Researcher: How does a binder cover a surface where aromatic rings sit among hydroxyls and charged groups, without stranding those polar groups away from water? That is the problem at this site on a bacterial CdiI immunity protein domain-containing protein.

The target sequence is: MKYQPKLSIIRSLLFTYSFENYDDVERELFITSKNINNNKELSELFDGLTKPDFISYEPARRKWYIDTLNHFLSTDEDFESVFHLFDTYFDDEIIDKRQFMHILLECLERYEAEIGEK

The starting design, a 77-residue helical minibinder, is: GFQTLREVFDELMNLFFAAALNPDDPEKFNAFRDRVAEFRDEIDEADRTGALSPAAIARRRRVLAFFQEVLEELENQ

Here is the predicted structure of the unmutated complex.
């Protein structure tokens, strides 16, 4: 089977932000301390809670995430379906979901570049 | 021990990617399919015995539905 862009893959990156995981008070405090509509604070959130998972994945999985984001950002996709399956902190707070995804993509590309330098 | 929902989600995502990235290895697809079925059975048992609250069951069924959708998509590829 070949890669196909899938919004469902992006949901997997965001599951770490689901409030079903709130047995971890420190994690909850970190998430709620960030203004997700501020690009720098959103990047800091991704660096803390998305980066450790992402860098642990095999190269093909990492590429699939990046390719999927590139694909859907090149269309008029609004990403509403990404946020809707799981209860997360993001559902009603994100002003611009496409901008959120641009920041996520920028972060993943940086993490990938950092892996390549090592 | 009893897996948290996060642990089950991560396990199922790992199995999904193993299957999706290795289409020439049907054992990877079978492992994913079988674990999804096992998760369904675990939810049904927990629901029947009252081992989890109705809200916890509902959350697990939403995750199950997601993976059943993803499994079906993979089968049709």
């Amino acid at each position: 089977m070949k890669y196909q862009p899938k919004l469902s893959i992006i949901r997997s990156l965001l599951f770490t932000y689901s409030f079903e995981n709130y047995d971890d008070v420190e994690r909850e405090l970190f998430i709620t301390s960030k203004n997700i509509n501020n690009n720098k604070e959103l990047s800091e959130l991704f660096d803390g809670l998305t980066k450790p998972d992402f860098i642990s994945y095999e190269p093909a999985r990492r590429k699939w995430y990046i390719d999927t984001l590139n694909h859907f950002l090149s269309t008029d996709e609004d990403f509403e379906s990404v946020f809707h399956l799981f209860d997360t902190y993001f559902d009603d707070e994100i002003i611009d979901k496409r901008q959120f995804m641009h920041i996520l993509l920028e972060c993943l590309e940086r993490y990938e570049a950092e892996i390549g330098e090592k | 021990g009893f897996q948290t929902l996060r642990e089950v989600f991560d396990e199922l995502m790992n199995l999904f990617f193993a299957a999706a990235l290795n289409p020439d290895d049907p054992e990877k697809f079978n492992a994913f399919r079988d674990r999804v079925a096992e998760f369904r059975d675990e939810i049904d048992e927990a629901d029947r015995t009252g081992a989890l609250s109705p809200a916890a069951i509902a959350r697990r069924r939403r995750v199950l539905a997601f993976f059943q959708e993803v499994l079906e998509e993979l089968e049709n590829q």

Modeller: Every statement about binding here comes from a prediction, and structures and outcomes alike are computed, not measured. The binder's first helix lies against target residues including Phe15, Arg61 and Trp64, while its third meets the target's Ser8, Arg11, Glu20 and the loop from Leu85 to Asp87. Swaps are always in the binder, and each variant is compared with the baseline, the best design so far.

Researcher: What does Leu21Tyr do in the first helix?

Modeller: Computed binding stays about level. Leucine rests against the target's Tyr3, Ala60 and Trp64. Tyrosine keeps Ala60 and Trp64 but leaves Tyr3, so the larger ring seems to add no useful coverage. The starting design remains the baseline.

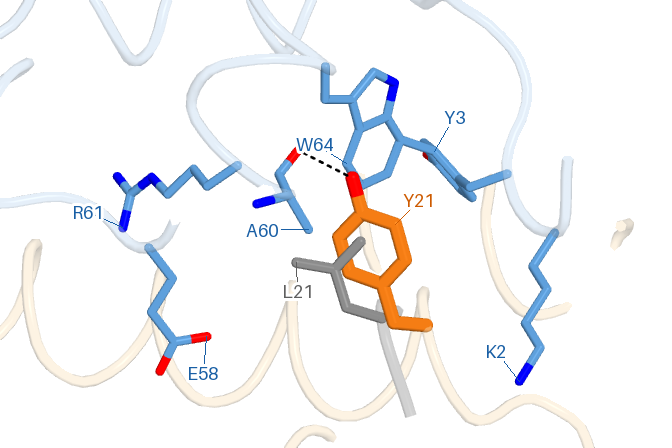
Leu21Tyr, with the old side chain in gray, the new one in orange, and target residues including Tyr3, Ala60 and Trp64 in blue. Here and below, any dashes link polar atoms that lie close in one sampled model; the discussion ignores those that don't recur across predictions.

Researcher: And Arg59Asn, in the third helix?

Modeller: The predicted effect is neutral. Arginine lies against the target's Glu20, and asparagine keeps that contact while adding a hydrogen bond. That bond may simply replace one to water. The swap is not kept.

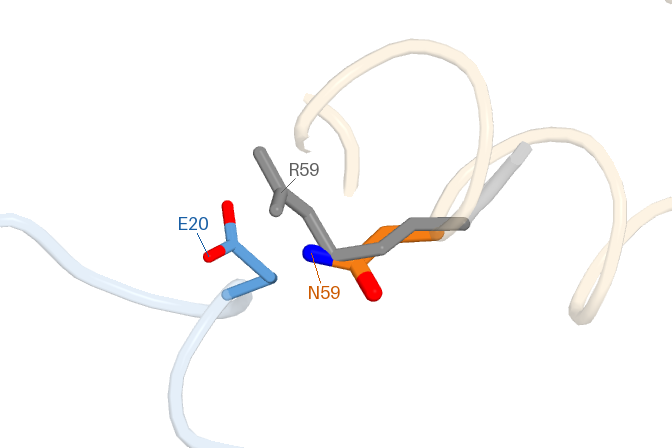
Arg59Asn beside the target's Glu20.

Researcher: How does Arg6His fare?

Modeller: It leaves computed binding essentially unchanged. This first-helix arginine touches the target's Phe15 and Asn21, near the like charge of Arg27. Histidine avoids that charge and hydrogen-bonds to Asn21 but gives up Phe15. The changes plausibly cancel, and arginine stays.

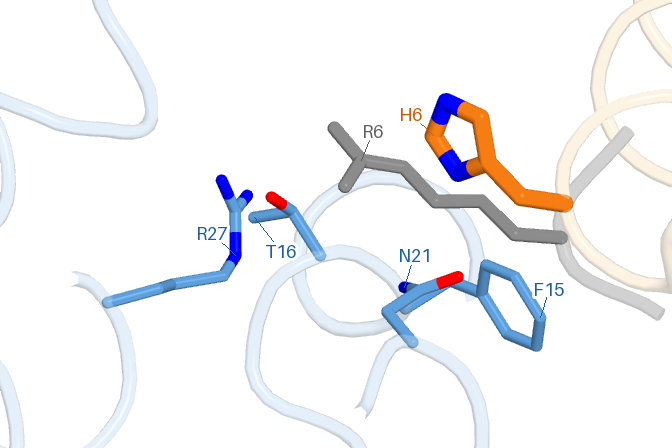
Arg6His near the target's Phe15, Asn21 and Arg27.

Researcher: What about Asn14Glu/Leu21Glu/Val63Ile/Glu69Gln?

Modeller: Computed binding goes down, so the set is dropped. Binder position 14 loses its hydrogen bond to the target's Arg61. The new Glu21 hydrogen-bonds to the target's Tyr3 but abandons Ala60 and Trp64, a nonpolar patch that probably suits a carboxylate poorly. In the third helix, Ile63 adds contact with the target's Phe15, and position 69 still only grazes the target's Arg11. No single swap can be blamed.

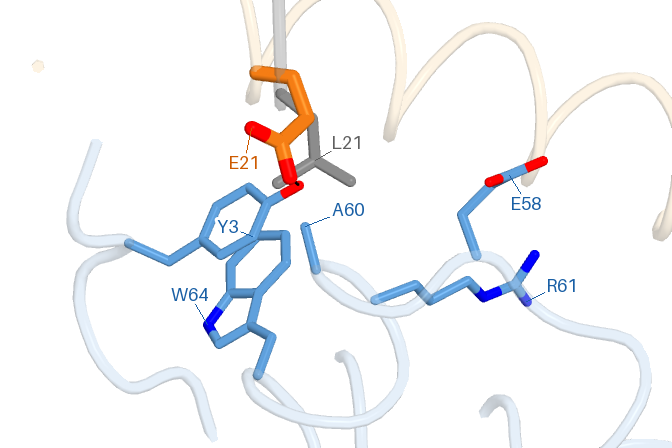
Leu21Glu with the target's Tyr3, Ala60 and Trp64.

Researcher: What happens with Phe66Val?

Modeller: It is predicted to impair binding. From the third helix, phenylalanine spans the target's Ser8, Arg11 and Leu85, whereas valine reaches only Leu85. The binder's Val63 also loses the target's Phe86. Valine appears too short for this space and is not adopted.

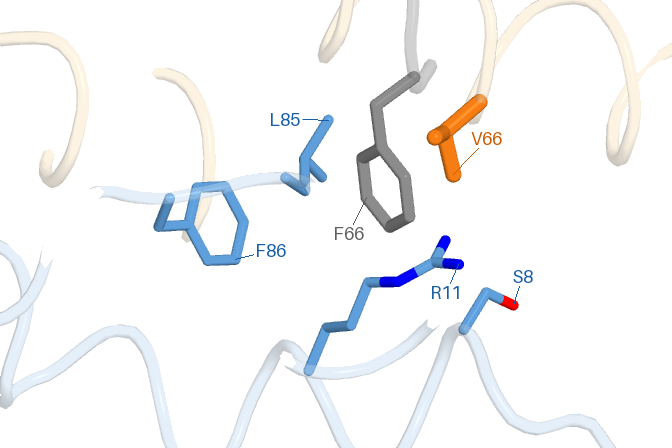
Phe66Val among the target's Ser8, Arg11, Leu85 and Phe86.

Researcher: And Arg6Ala/Phe9Leu/Phe17Tyr/Leu74Phe?

Modeller: The predicted effect is strongly negative, and the variant is discarded. Its placement on the target is too uncertain to describe new contacts. In the baseline, the binder's Phe9 sits against the target's Ser12, Phe15 and Phe86, and binder Phe17 against the target's Ile9, Arg61, Trp64 and Tyr65. Altering both rings while shortening Arg6 may unseat the first helix. The binder's Leu74 has no stable target contact, though replacing it could affect the fold.

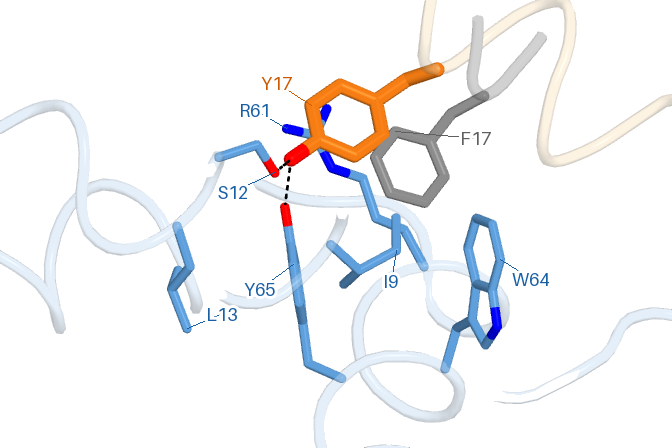
Phe17Tyr with the target's Ile9, Arg61, Trp64 and Tyr65.

Researcher: What does Phe66Tyr give?

Modeller: Computed binding holds steady, and so does the baseline. Tyrosine stays against the target's Ser8 and Leu85, trading contact with Arg11 for a hydrogen bond to the Ser8 backbone. Set beside valine, this suggests that reach matters here and that a polar group is tolerated.

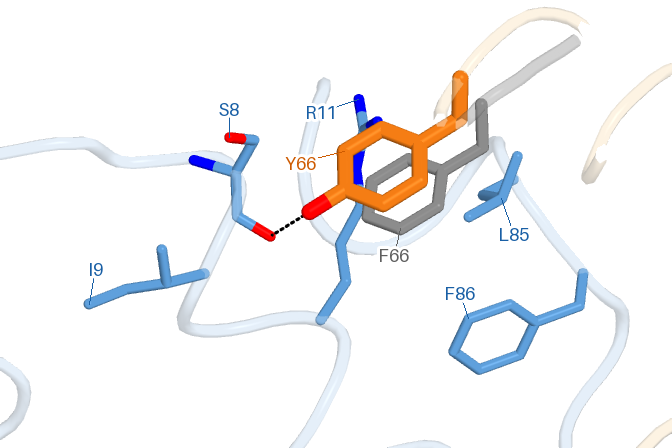
Phe66Tyr near the target's Ser8, Arg11 and Leu85.

Researcher: How about Arg6Gln/Met13Ser/Leu21Phe/Asn30Asp?

Modeller: Together they have no clear predicted effect. The binder's Gln6 retains the target's Phe15 and hydrogen-bonds to Asn21, while binder Phe21 adds the target's Arg61 to leucine's contacts. However, binder position 13 leaves the target's Ser12, and binder Arg62 loses its salt bridge to target Asp87. Position 30, in the second helix, stays off the interface. Gains may offset losses, and nothing is carried forward.

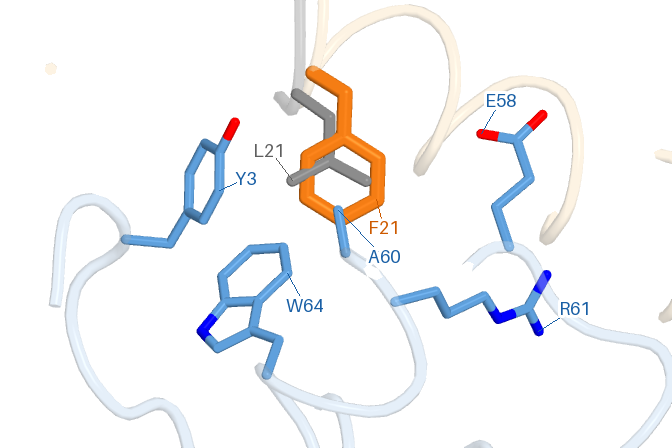
Leu21Phe beside the target's Tyr3, Ala60, Arg61 and Trp64.

Researcher: And Met13Glu/Leu21Trp/Arg59Asn/Gln77Arg?

Modeller: This combination is predicted to impair binding and is set aside. The binder's Glu13 gains a hydrogen bond to the target's Ser12 and a salt bridge to Arg61. But binder Trp21, despite a backbone hydrogen bond with the target's Tyr3, loses Trp64. Position 59 moves from the target's Glu20 to Phe19, and position 77 leaves its Met1. The binder's Arg6 and Phe9 also lose contacts, so attractive local bonds may come at the expense of the wider fit.

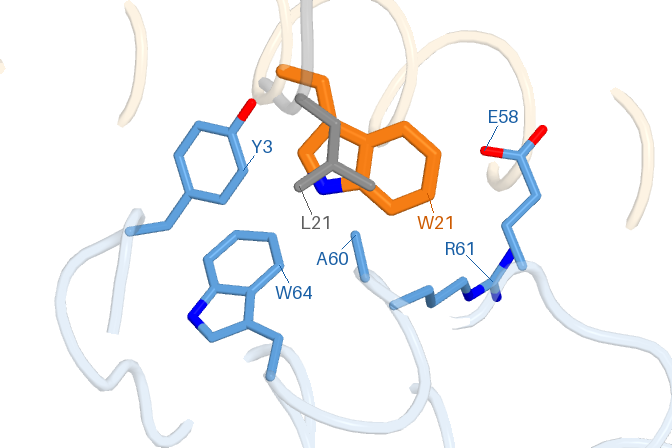
Leu21Trp with the target's Tyr3, Ala60, Arg61 and Trp64.

Researcher: What comes of Arg6Asp/Phe9Val/Phe17Gln/Pro23Trp?

Modeller: Computed binding goes down sharply, and none of these is kept. No reliable bound arrangement emerges, so new contacts cannot explain the drop. Removing the binder's Phe9 and Phe17 rings is a plausible cause, but it cannot be separated from reversing the charge at position 6 or replacing the loop proline that touches the target's Met1.

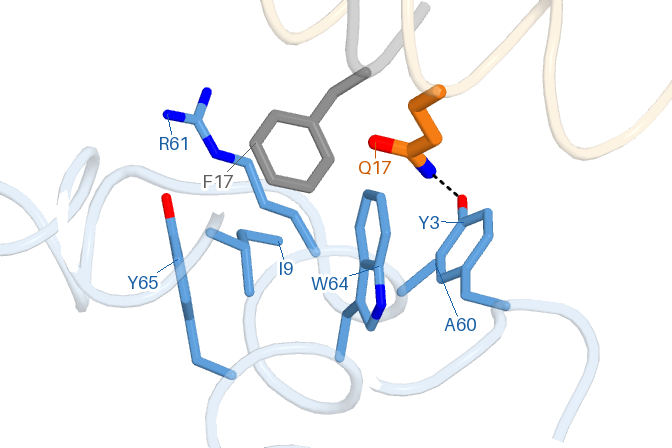
Phe17Gln among the target's Ile9, Arg61, Trp64 and Tyr65.

Researcher: What about Ala20Tyr/Phe66Gly/Glu69Ile/Val70Met?

Modeller: The predicted effect is large and negative, leaving the baseline in place. Tyr20 extends beyond the target's Trp64 to Tyr3, Gln4 and Lys6, while the new Ile69 and Met70 meet the target's Leu85 and Ser8, respectively. Yet glycine at binder position 66 loses nearly all the ring's contacts, and binder Asn14 loses its bond to target Arg61. Glycine also tends to destabilize helices, making it a likely contributor, though it is not isolated here.

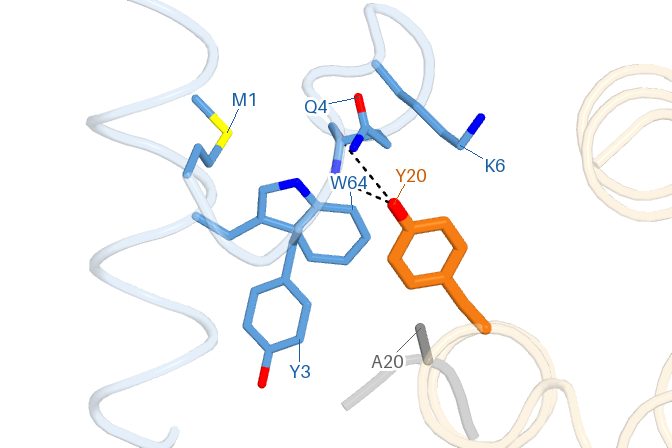
Ala20Tyr near the target's Tyr3, Gln4, Lys6 and Trp64.

Researcher: How does Phe17Glu fare?

Modeller: Computed binding goes down. Glutamate forms a salt bridge with the target's Arg61 but gives up Ile9, Trp64 and Tyr65, and the binder's Arg6, Phe9 and Leu21 lose contacts too. A charge pair apparently cannot replace a ring nestled among nonpolar surfaces, so phenylalanine stays.

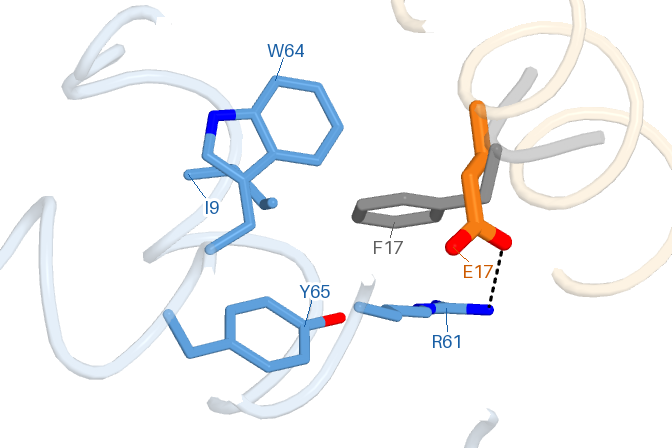
Phe17Glu with the target's Ile9, Arg61, Trp64 and Tyr65.

Researcher: And Val70His?

Modeller: It is predicted to improve binding. Valine, in the third helix, hardly reaches the target's Ser8. Histidine hydrogen-bonds to that serine and leans on the target's Lys6, which the binder's Phe16 now also touches. A longer, polar side chain seems to suit this spot, even though binder Arg62 loses its salt bridge to target Asp87. This variant becomes the baseline.

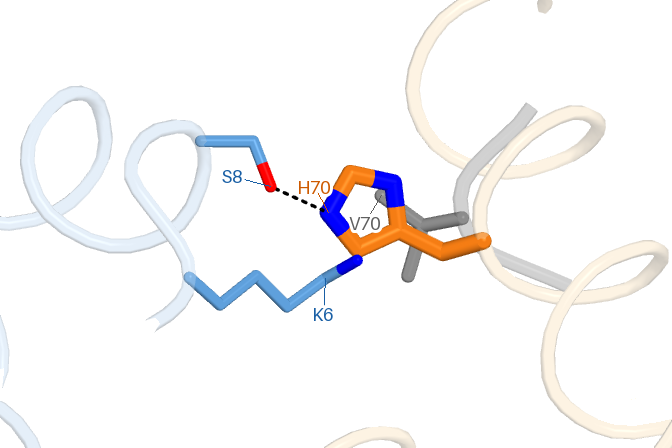
Val70His beside the target's Lys6 and Ser8.

Researcher: What does Val63Ile do on that background?

Modeller: Computed binding goes up, and the swap is kept. In this baseline valine has no persistent target contact, while isoleucine reaches the target's Leu85, probably burying more nonpolar surface with its extra carbon. The same swap belongs to an earlier unfavorable combination, a reminder that a group's outcome does not settle the value of each member.

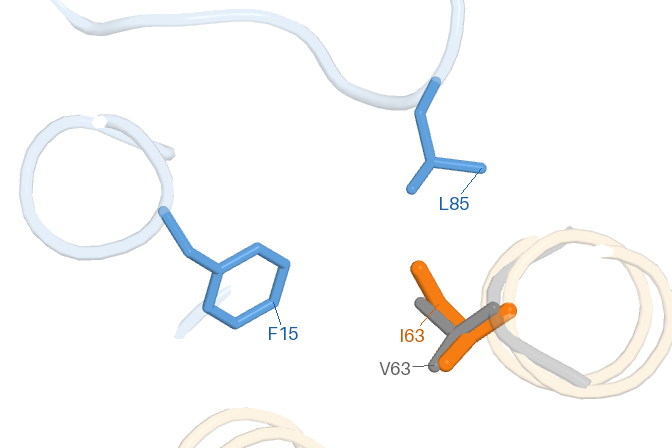
Val63Ile with the target's Phe15 and Leu85.

Researcher: How about Leu5Asn/Met13Asp/Arg62Lys/Phe66His?

Modeller: The predicted effect is positive, and all four join the baseline. The binder's Asn5 exchanges leucine's contact with the target's Phe15 for a hydrogen bond to the Glu20 backbone. Where methionine merely touches the target's Ser12, Asp13 hydrogen-bonds to it and pairs with target Arg61. Binder Lys62 loses arginine's bond to the target's Leu85 backbone, but keeps the Glu20 salt bridge, adds one to Asp87 and lies along Leu85 and Phe86. Binder His66 shifts from the target's Ser8 and Leu85 toward Phe86, hydrogen-bonding to Arg11 and Ser12. Closer polar matching may explain the gain, but the credit belongs to the set.

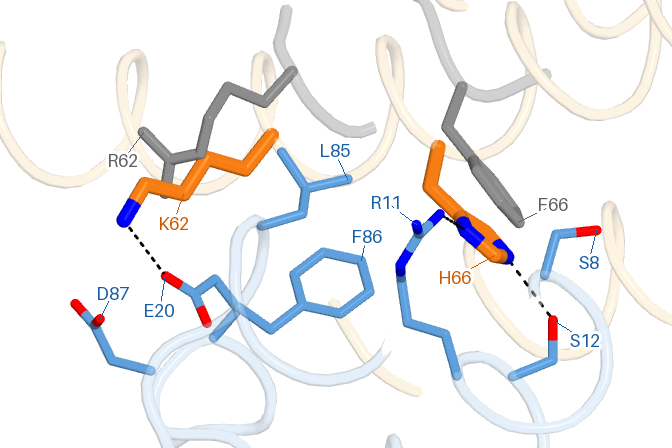
Phe66His and Arg62Lys among the target's Arg11, Ser12, Glu20, Phe86 and Asp87.

Researcher: And Arg59Leu/Lys62Ala/Glu69Arg/Glu73Met?

Modeller: These swaps are predicted to impair binding and are not retained. Alanine removes the salt bridges to the target's Glu20 and Asp87, and reversing the charge at position 69 removes the bridge it now makes to the target's Arg11. The new Met73 loses a hydrogen bond to target Ser8, and Leu59 loses target Phe19. Together they probably undo the third helix's charge complementarity.

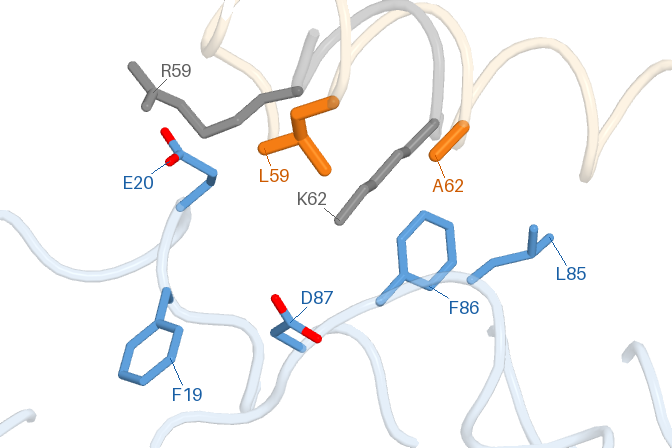
Lys62Ala and Arg59Leu near the target's Phe19, Glu20, Phe86 and Asp87.

Researcher: Which design comes out best overall?

Modeller: The one carrying Leu5Asn/Met13Asp/Arg62Lys/Val63Ile/Phe66His/Val70His. Its computed binding is far above the starting design's, and its interface is predicted with confidence.

Its sequence is: GFQTNREVFDELDNLFFAAALNPDDPEKFNAFRDRVAEFRDEIDEADRTGALSPAAIARRRKILAHFQEHLEELENQ

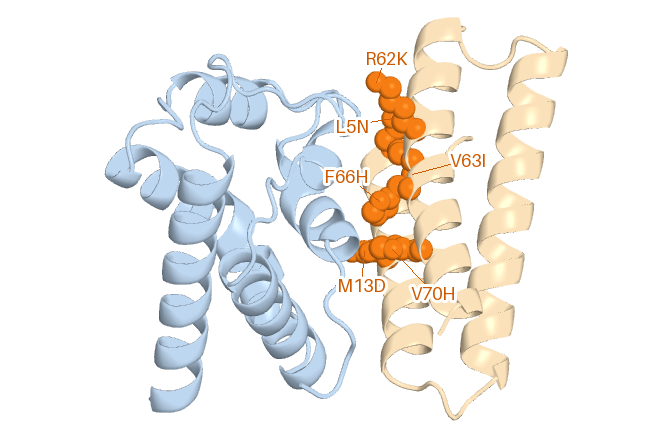
The whole final complex, with the target in pale blue, the binder in pale orange and side chains that differ from the start as orange spheres.

Researcher: So what does this target want from a binder?

Modeller: The predictions favor nonpolar anchors alongside well-matched polar groups. On the binder's first helix, that means Phe17 against the target's Ile9, Trp64 and Tyr65, and binder Phe9 against the target's Phe15 and Phe86, although Phe9 is only ever changed in combination. Leucine suffices at position 21. On the third helix, isoleucine is favored at 63, ending up against the target's Phe15, along with a ring at 66 and a hydrogen-bonding histidine at 70 facing the target's Ser8.

With evidence from grouped swaps only, they also favor binder Lys62 between the target's Glu20 and Asp87, and binder Asp13 and Glu69 opposite the target's Arg61 and Arg11. They disfavor cutting position 66 down to a small residue, trading the ring at 17 for a charge, and stripping the third helix of its charge pairs. An added hydrogen bond is no guarantee of better predicted binding, especially when it costs existing packing.